Target: DUF4189 domain-containing protein from Roseateles, possibly one domain of it: MIGFIRTCGAAAALTLGLLPVGRAQGDPGYDWSVIGTKVTAMEVTYMPDRILFAVEGNAGNCGSGTWLTYAGNQSDNAARQANVKAVYAALIAAKTTGTPIRIYGINSGCKVTFFYLG

Starting nanobody (both chains are numbered sequentially): QVQLVESGGGLVQAGDSLRLACAASGIKYGFETYGWFRQAPGKEREYIARINFFGNYTYYADSVKGRYTISRDNAKNTAYLQMNSLKPEDTANYYCAARLDYISRLTESSFDYWGQGTQVTVSS

Structure prediction before any mutation:
């Protein structure tokens, strides 16, 4: 327990440098978010398996103009593809009306986890 | 124009509670992250609490953990800090801060918008 006892000098202040200053609690479930962005392009040829779309500006480590991927997460494939179709309709509406969206995602694979219209 | 306005500060006795509010205005889409900071006279500003958009990822400094609770009401664009079991050493100017998007590790420099602060004085 060498790292634990440093206390020959016993300076409480010295041990403060090794203590956590605070503690986070929970798990957000995403790496990044983009708020108030617009859909600039959609690639739709892989429907209903997945949607590729681009937004204005960066999305986390995914640079501007990078294809973001939405594929749903339901284990039942029919339910998953139904969800992908519903999200596709929402993204078309956002693109055609210019309605800003809010998206959350993961850097690995530039995957979108959730999407808000508005 | 974006503004954060803190309220709810004042003079209280040790052991009392206060609830601070941070009302946001001029924002189109709400903030992803709210944080609370405090600065006692002659000390550096201390990062004391943070909450993400959904309220499922929070942070508390050890100095306030178990006594303070951060919350938010997204419909009102308002963050709150419930402060219980107040001590004289909690006396400080309390600042609300906010950031539009999510990042996992936040420091004082990570926040883009700041309120002007509200004074909390805890007498012994």
């Amino acid at each position: 327990m060498i790292g634990f006892i440093r206390t020959c000098g016993a300076a409480a202040a010295l041990t403060l440098g090794l203590l956590p200053v605070g503690r986070a609690q929970g798990d957000p479930g995403y790496d990044w978010s983009v708020i108030g962005t617009k859909v600039t392009a959609m690639e739709v040829t892989y429907m209903p398996d997945r949607i590729l779309f681009a937004v204005e500006g960066n999305a986390g480590n995914c640079g501007s103009g990078t294809w973001l991927t939405y594929a749903g997460n339901q284990s039942d494939n029919a339910a998953r593809q139904a969800n992908v179709k519903a999200v596709y309709a929402a993204l078309i509406a956002a693109k055609t009306t210019g309605t800003p969206i809010r998206i959350y995602g993961i850097n690995s694979g530039c995957k979108v986890t959730f999407f808000y219209l508005g | 124009q974006v503004q954060l306005v803190e309220s709810g500060g004042g003079l209280v006795q040790a052991g009392d509670s206060l609830r601070l509010a941070c009302a946001a205005s001029g924002i189109k889409y709400g903030f992803e992250t709210y944080g609370w900071f405090r600065q006692a006279p002659g000390k550096e500003r201390e990062y004391i609490a943070r909450i993400n958009f959904f309220g499922n990822y929070t942070y508390y400094a050890d100095s306030v953990k178990g006594r303070y609770t951060i919350s938010r009401d997204n419909a009102k664009n308002t963050a709150y800090l419930q402060m219980n079991s107040l001590k004289p050493e909690d006396t400080a100017n309390y600042y609300c801060a906010a950031r539009l998007d999510y990042i996992s590790r936040l420091t004082e420099s990570s926040f883009d918008y700041w309120g002007q602060g509200t004074q909390v004085t805890v007498s012994s």

Every structure and outcome here reflects how a prediction model sees the interface, and none comes from a laboratory measurement.

## Step 1: Y57T

What happens when Tyr57, in the binder's CDR2, becomes threonine? Y57T is predicted to weaken binding. In the parent, the best design so far, this tyrosine lies along the target's Ala24, Gln25, Gly26, Asp27 and Pro28. With threonine, the model finds no reliable placement for the binder. A short side chain probably cannot cover that stretch as a flat ring does. The starting design remains the parent.

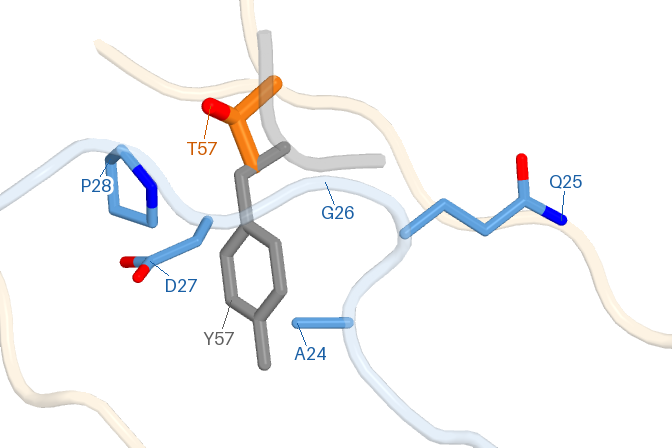
Y57T beside target residues Ala24 to Pro28, with the old side chain in gray, the new one in orange and the target's residues in blue. The close-ups each come from a single predicted structure, whose polar contacts are dashed; the description keeps to bonds found in a majority of the models.

## Step 2: F54N

How does asparagine fare in place of Phe54, also in CDR2? The F54N variant is expected to be a weaker binder. Phe54 nestles among the target's Tyr30, Tyr104, Phe114 and Tyr116, whereas the variant has no dependable docking arrangement. This aromatic patch likely needs a broad nonpolar partner, which a small amide cannot supply. The parent keeps Phe54.

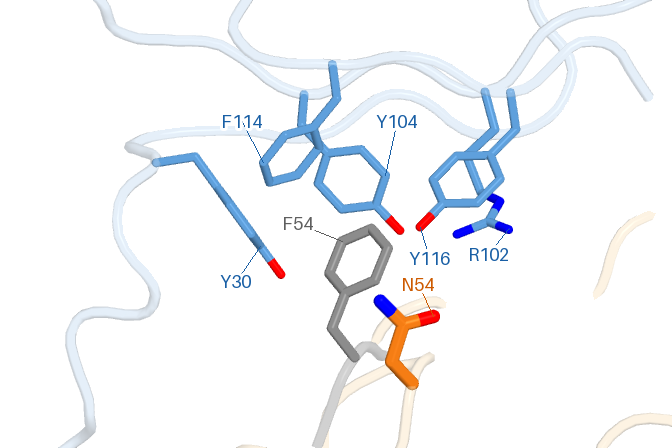
F54N with the target's Tyr30, Arg102, Tyr104, Phe114 and Tyr116.

## Step 3: N56Q+Y59F

What do two conservative CDR2 mutations, N56Q+Y59F, do together? The variant is predicted to bind worse. Asn56 only grazes the target from Gln25 to Pro28, while Tyr59 rests on its Gly22, Arg23 and Ala24. After one side chain is lengthened and the other loses its hydroxyl, the model cannot settle on a complex. Either could be responsible, and neither is kept.

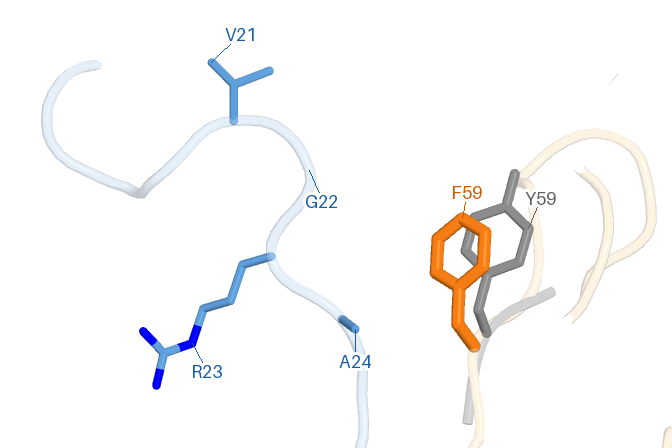
Y59F with target residues Val21 to Ala24.

## Step 4: F53I+Y102W

What follows from F53I in CDR2 together with Y102W in CDR3? F53I+Y102W is predicted to strengthen binding. The binder's Phe53 leans on target Arg102, but isoleucine there merely brushes target Tyr30 and Tyr104. In CDR3, tryptophan retains the tyrosine's packing against target Tyr30, Asp31 and Trp32, gives up Pro28, and adds a backbone-to-backbone hydrogen bond with Ser33.

Elsewhere, the binder's Glu32 gains contact with target Ile35 and loses its hydrogen bond to Tyr30. The larger ring may seat CDR3 better against the target strand, though the two mutations cannot be judged separately. Both enter the new parent.

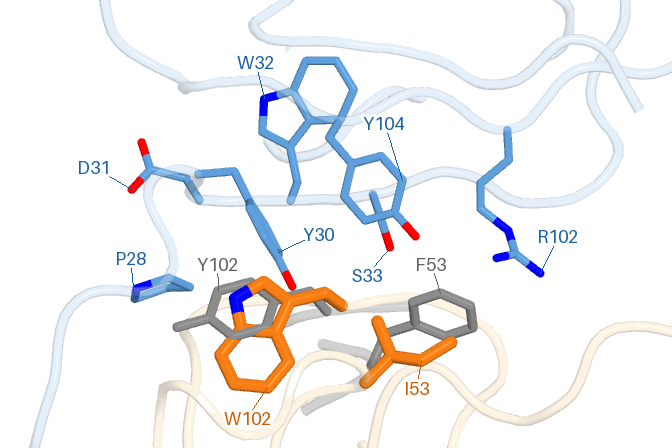
F53I+Y102W with the target's Pro28, Tyr30 to Ser33, Arg102 and Tyr104.

## Step 5: Y59E

What if Tyr59 in CDR2 becomes glutamate? Y59E is expected to make a much stronger binder. Tyrosine lies against the target's Gly22 and Arg23, while glutamate touches Val21 instead. The binder's framework residues Phe37 and Tyr47 now pack against target Leu19, and its Glu32 gains a hydrogen bond to target Ser33. Binder Asp62 loses a backbone bond to Val21, but binder Lys65 no longer sits near the like charge of target Arg23.

Glu59 forms no salt bridge, so the benefit seems indirect: replacing the ring may let the target's loop settle onto the nanobody's hydrophobic framework. Glu59 is carried forward.

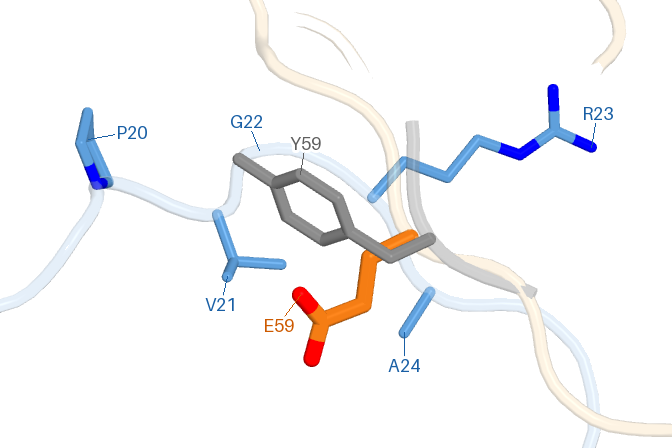
Y59E with target residues Pro20 to Ala24.

## Step 6: L106F

How does phenylalanine compare with Leu106 in CDR3? With L106F, the design is predicted to bind far worse. Both residues pack against target Leu19 and form a backbone hydrogen bond with it, so the local contacts do not explain the result. Farther away, a few contacts appear, while binder Tyr57 loses target Gly26 and Asp27, and binder Glu32 loses Ile35. The bulkier ring may shift the wider fit. Leu106 stays.

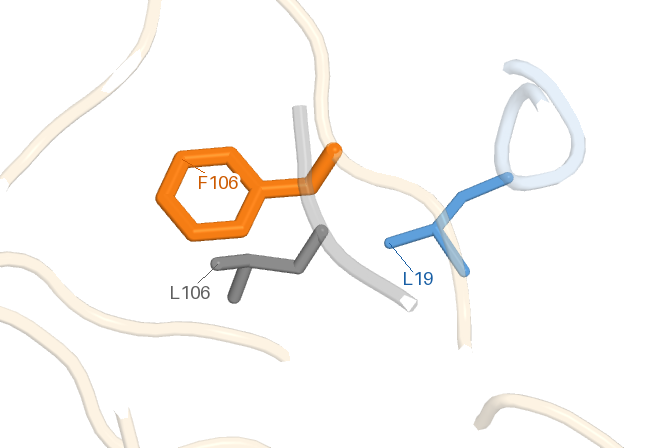
L106F with the target's Leu19.

## Step 7: N56K+D101L

What is the effect of N56K in CDR2 combined with D101L in CDR3? The pair is predicted to weaken binding sharply. In the parent, Asn56 hydrogen bonds to the backbone of target Asp27, and Asp101 lies against target Ser33 while bonding to the backbone of Ile35. The variant yields no trustworthy complex. Leucine's side chain cannot hydrogen bond, and lysine may be too long to stand in for asparagine, but their shares of the loss are unknown. The parent is unchanged.

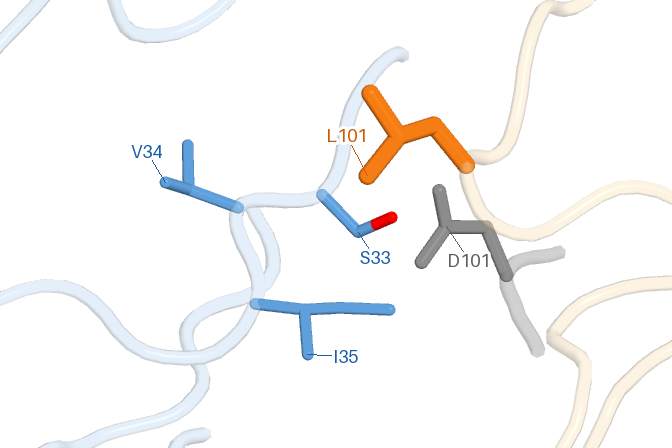
D101L with the target's Ser33, Val34 and Ile35.

## Step 8: E59Y+D101G

What happens if tyrosine returns to CDR2 and a glycine enters CDR3, in E59Y+D101G? A much weaker binder is expected. Tyr59 trades glutamate's packing on target Val21 for a hydrogen bond to its backbone and contact with Gly22. Gly101 hardly reaches target Ser33 and lacks aspartate's bond to Ile35. The binder's Phe37 and Tyr47 also lose target Leu19, reversing the gain of step 5. That fits the idea that a ring at 59 hinders framework packing, though the glycine may contribute too. Both mutations are dropped.

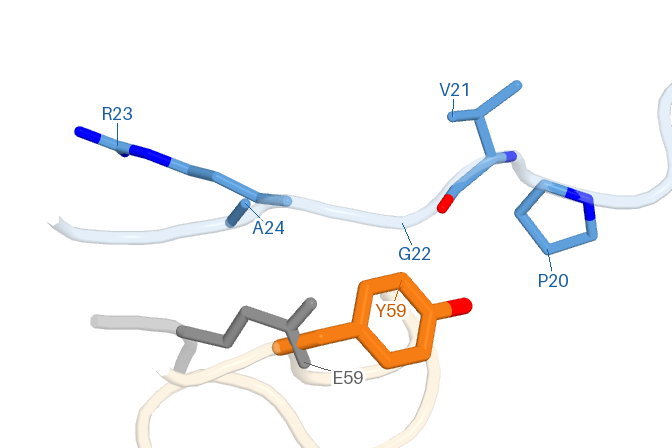
E59Y with target residues Pro20 to Ala24.

## Step 9: T58Y+S104K

How does the design respond to T58Y in CDR2 plus S104K in CDR3? Predicted binding is about the same. Tyr58 keeps threonine's backbone hydrogen bond with target Gln25 and adds packing there. Lys104 keeps serine's backbone bond and packing with target Asp31 and adds a salt bridge. Meanwhile, binder Tyr29 loses target Ile35, and binder Tyr57 loses Asp27. These losses may offset the gains, or the salt bridge may be worth little, since water competes for charged groups. The parent stands.

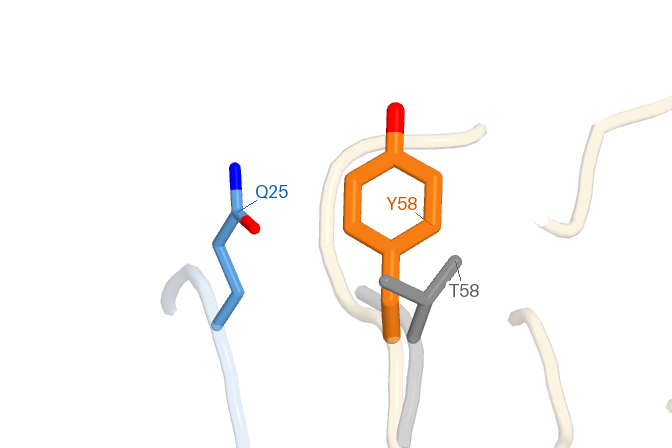
T58Y with the target's Gln25.

## Step 10: D101S+L106W

What comes of two CDR3 mutations, D101S+L106W? This variant is predicted to bind much worse. Ser101 only skims target Ser33 and Ile35, without aspartate's hydrogen bond. Trp106 makes no consistent contact with the target, so leucine's packing and backbone bond with Leu19 disappear. The binder's Phe37 and Tyr47 lose Leu19 as well. As in step 6, a large ring seems ill suited to position 106, although the serine could share the blame. Neither is kept.

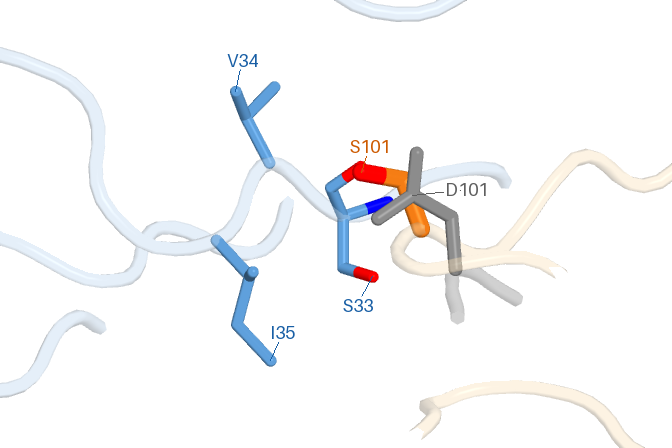
D101S with the target's Ser33, Val34 and Ile35.

## Step 11: F54V

What does valine do in place of Phe54 in CDR2? F54V is predicted to weaken binding greatly. Phenylalanine packs against the target's Tyr30, Tyr104 and Phe114, whereas valine just grazes Tyr30. Binder Glu32 also loses its hold on target Ser33. Taken with step 2, this suggests that being nonpolar is not enough: the patch appears to need the size and flat face of a ring. The parent retains Phe54.

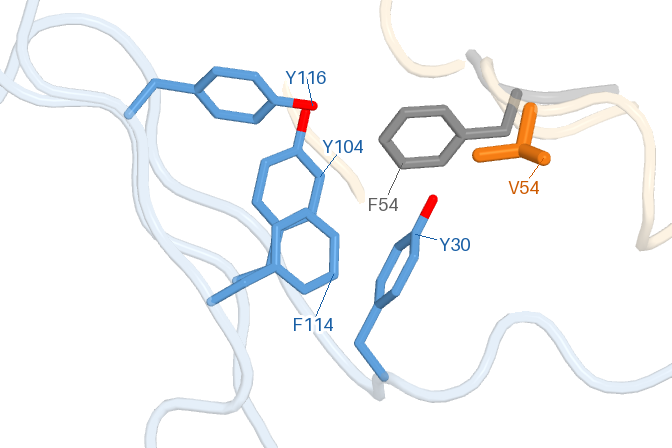
F54V with the target's Tyr30, Tyr104, Phe114 and Tyr116.

## Step 12: T58V

And what about valine in place of Thr58 in CDR2? T58V leaves predicted binding essentially unchanged. Valine has nearly the shape of threonine, preserves the backbone hydrogen bond with target Gln25 and adds some packing against it. Threonine, tyrosine and valine all make that bond, so this position probably contributes mainly through its backbone. The parent keeps Thr58.

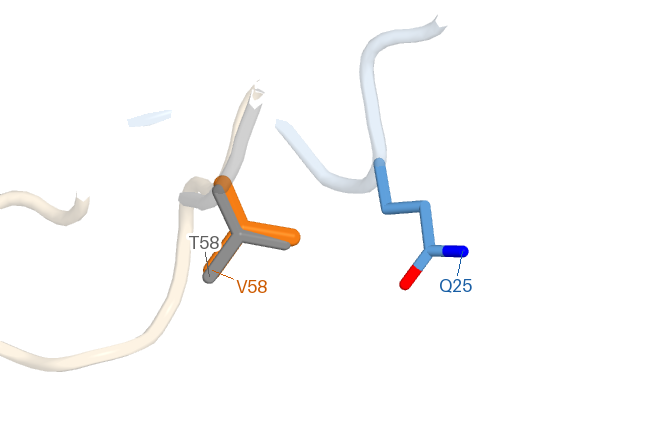
T58V with the target's Gln25.

## Step 13: E32V

What happens when Glu32 in CDR1 becomes valine? The E32V design is expected to be a far weaker binder. Glutamate hydrogen bonds to the target's Ser33 and Tyr104 and packs against both, as well as Ile35. With valine, the model cannot place the binder with any assurance. The likely reason is that valine has neither the reach nor the hydrogen bond acceptors to bridge these two target strands. Glu32 stays.

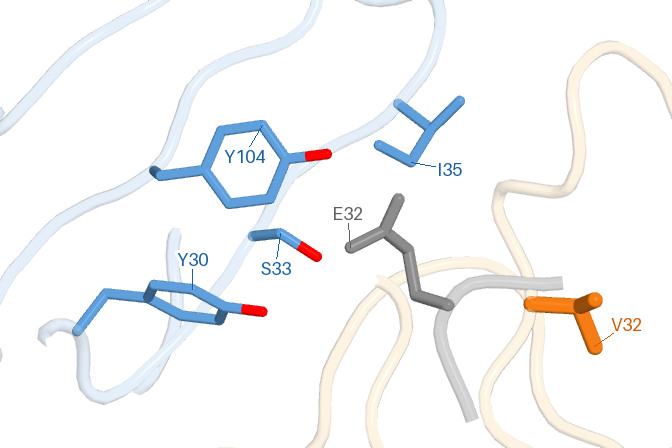
E32V, overlaid on the parent's pose, with the target's Tyr30, Ser33, Ile35 and Tyr104.

## Step 14: W102G+L106I

How does the CDR3 pair W102G+L106I fare? It is predicted to bind far worse. The parent's Trp102 covers target Tyr30 and Trp32 and hydrogen bonds to Ser33 through its backbone, while Leu106 holds target Leu19. No convincing complex emerges for the variant. Glycine removes the whole ring and loosens the loop, which makes it the likelier cause, but isoleucine's branching next to the backbone could also matter. The parent is retained.

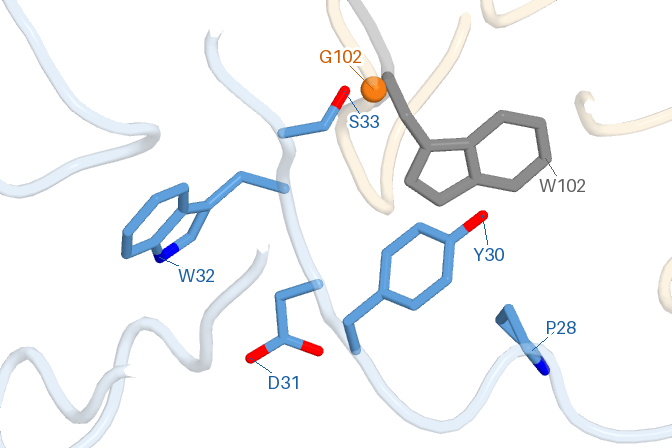
W102G, overlaid on the parent's pose, with the target's Pro28 and Tyr30 to Ser33.

## Step 15: E59F+F111I

What results from E59F in CDR2 with F111I in CDR3? Together they are predicted to weaken binding substantially. Phe59 spreads over the target's Pro20, Gly22, Arg23 and Ala24, where glutamate touches only Val21. Ile111 loses phenylalanine's faint contact with target Leu19. Binder Phe37 also loses Leu19, and binder Glu32 trades its bond to target Ser33 for one to Tyr30. A ring at 59 again accompanies poorer framework packing despite touching more of the target, though F111I may play a part. Neither is adopted.

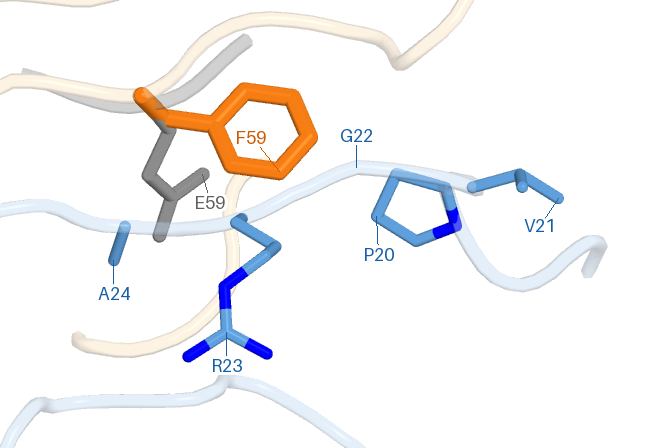
E59F with target residues Pro20 to Ala24.

## Step 16: D101G+T107H

What does D101G+T107H do in CDR3? The expected result is a much weaker binder. The parent's Asp101 bonds to the backbone of target Ile35, and its Thr107 fits against target Gly17 and Leu18. The variant's position on the target is unresolved. Glycine cannot supply aspartate's bond, and histidine may crowd the target's loop. Every variant lacking Asp101 fares badly, but each carries a second mutation, so its importance remains an inference. The parent is unchanged.

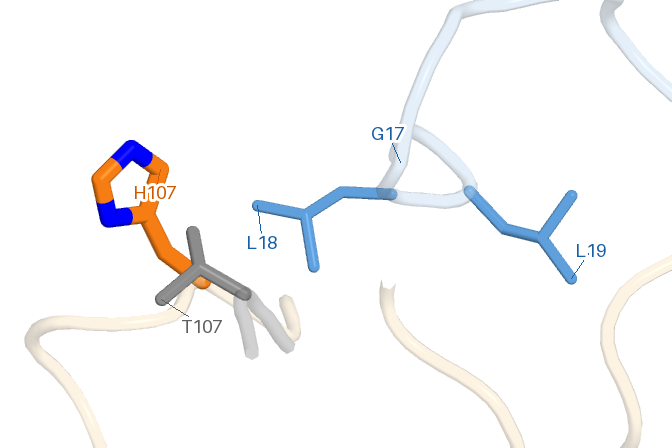
T107H with the target's Gly17, Leu18 and Leu19.

## What this target wants

The best design comes from step 5 and carries F53I+Y59E+Y102W. It is predicted to bind far better than the start, with moderate confidence in the modelled interface.

Its sequence: QVQLVESGGGLVQAGDSLRLACAASGIKYGFETYGWFRQAPGKEREYIARINIFGNYTEYADSVKGRYTISRDNAKNTAYLQMNSLKPEDTANYYCAARLDWISRLTESSFDYWGQGTQVTVSS

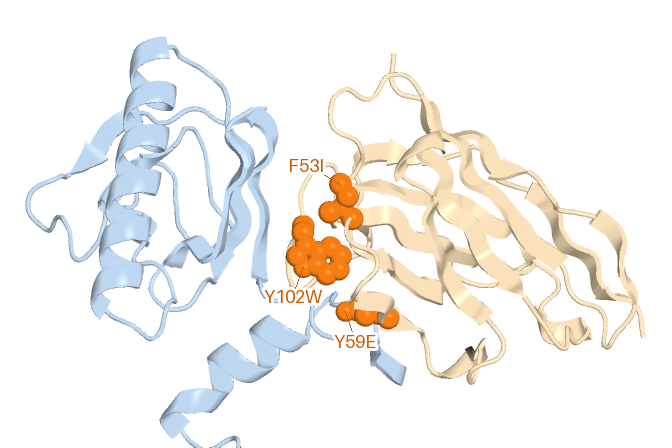
The final complex, with the target in pale blue, the binder in pale orange and the side chains that differ from the start as orange spheres.

The predictions favor aromatic rings at binder position 54, facing the target's Tyr30, Tyr104 and Phe114, and at 57, along its Ala24 to Pro28 stretch. They favor glutamate at binder position 32, bridging target Ser33 and Tyr104. Tryptophan at 102, against target Tyr30 and Trp32, and aspartate at 101, bonding to the Ile35 backbone, also look valuable, though neither is tested alone.

Around target Leu19, the favored arrangement has leucine at binder position 106 and glutamate at 59, with framework Phe37 and Tyr47 closing in. Position 58 pairs with the target through its backbone and tolerates different side chains.

The predictions argue against small residues at 54 or 57, removing the polar groups at 32 or 101, and putting rings at 59 or 106. Extra contacts at one position do not by themselves improve predicted binding, especially when packing is lost elsewhere.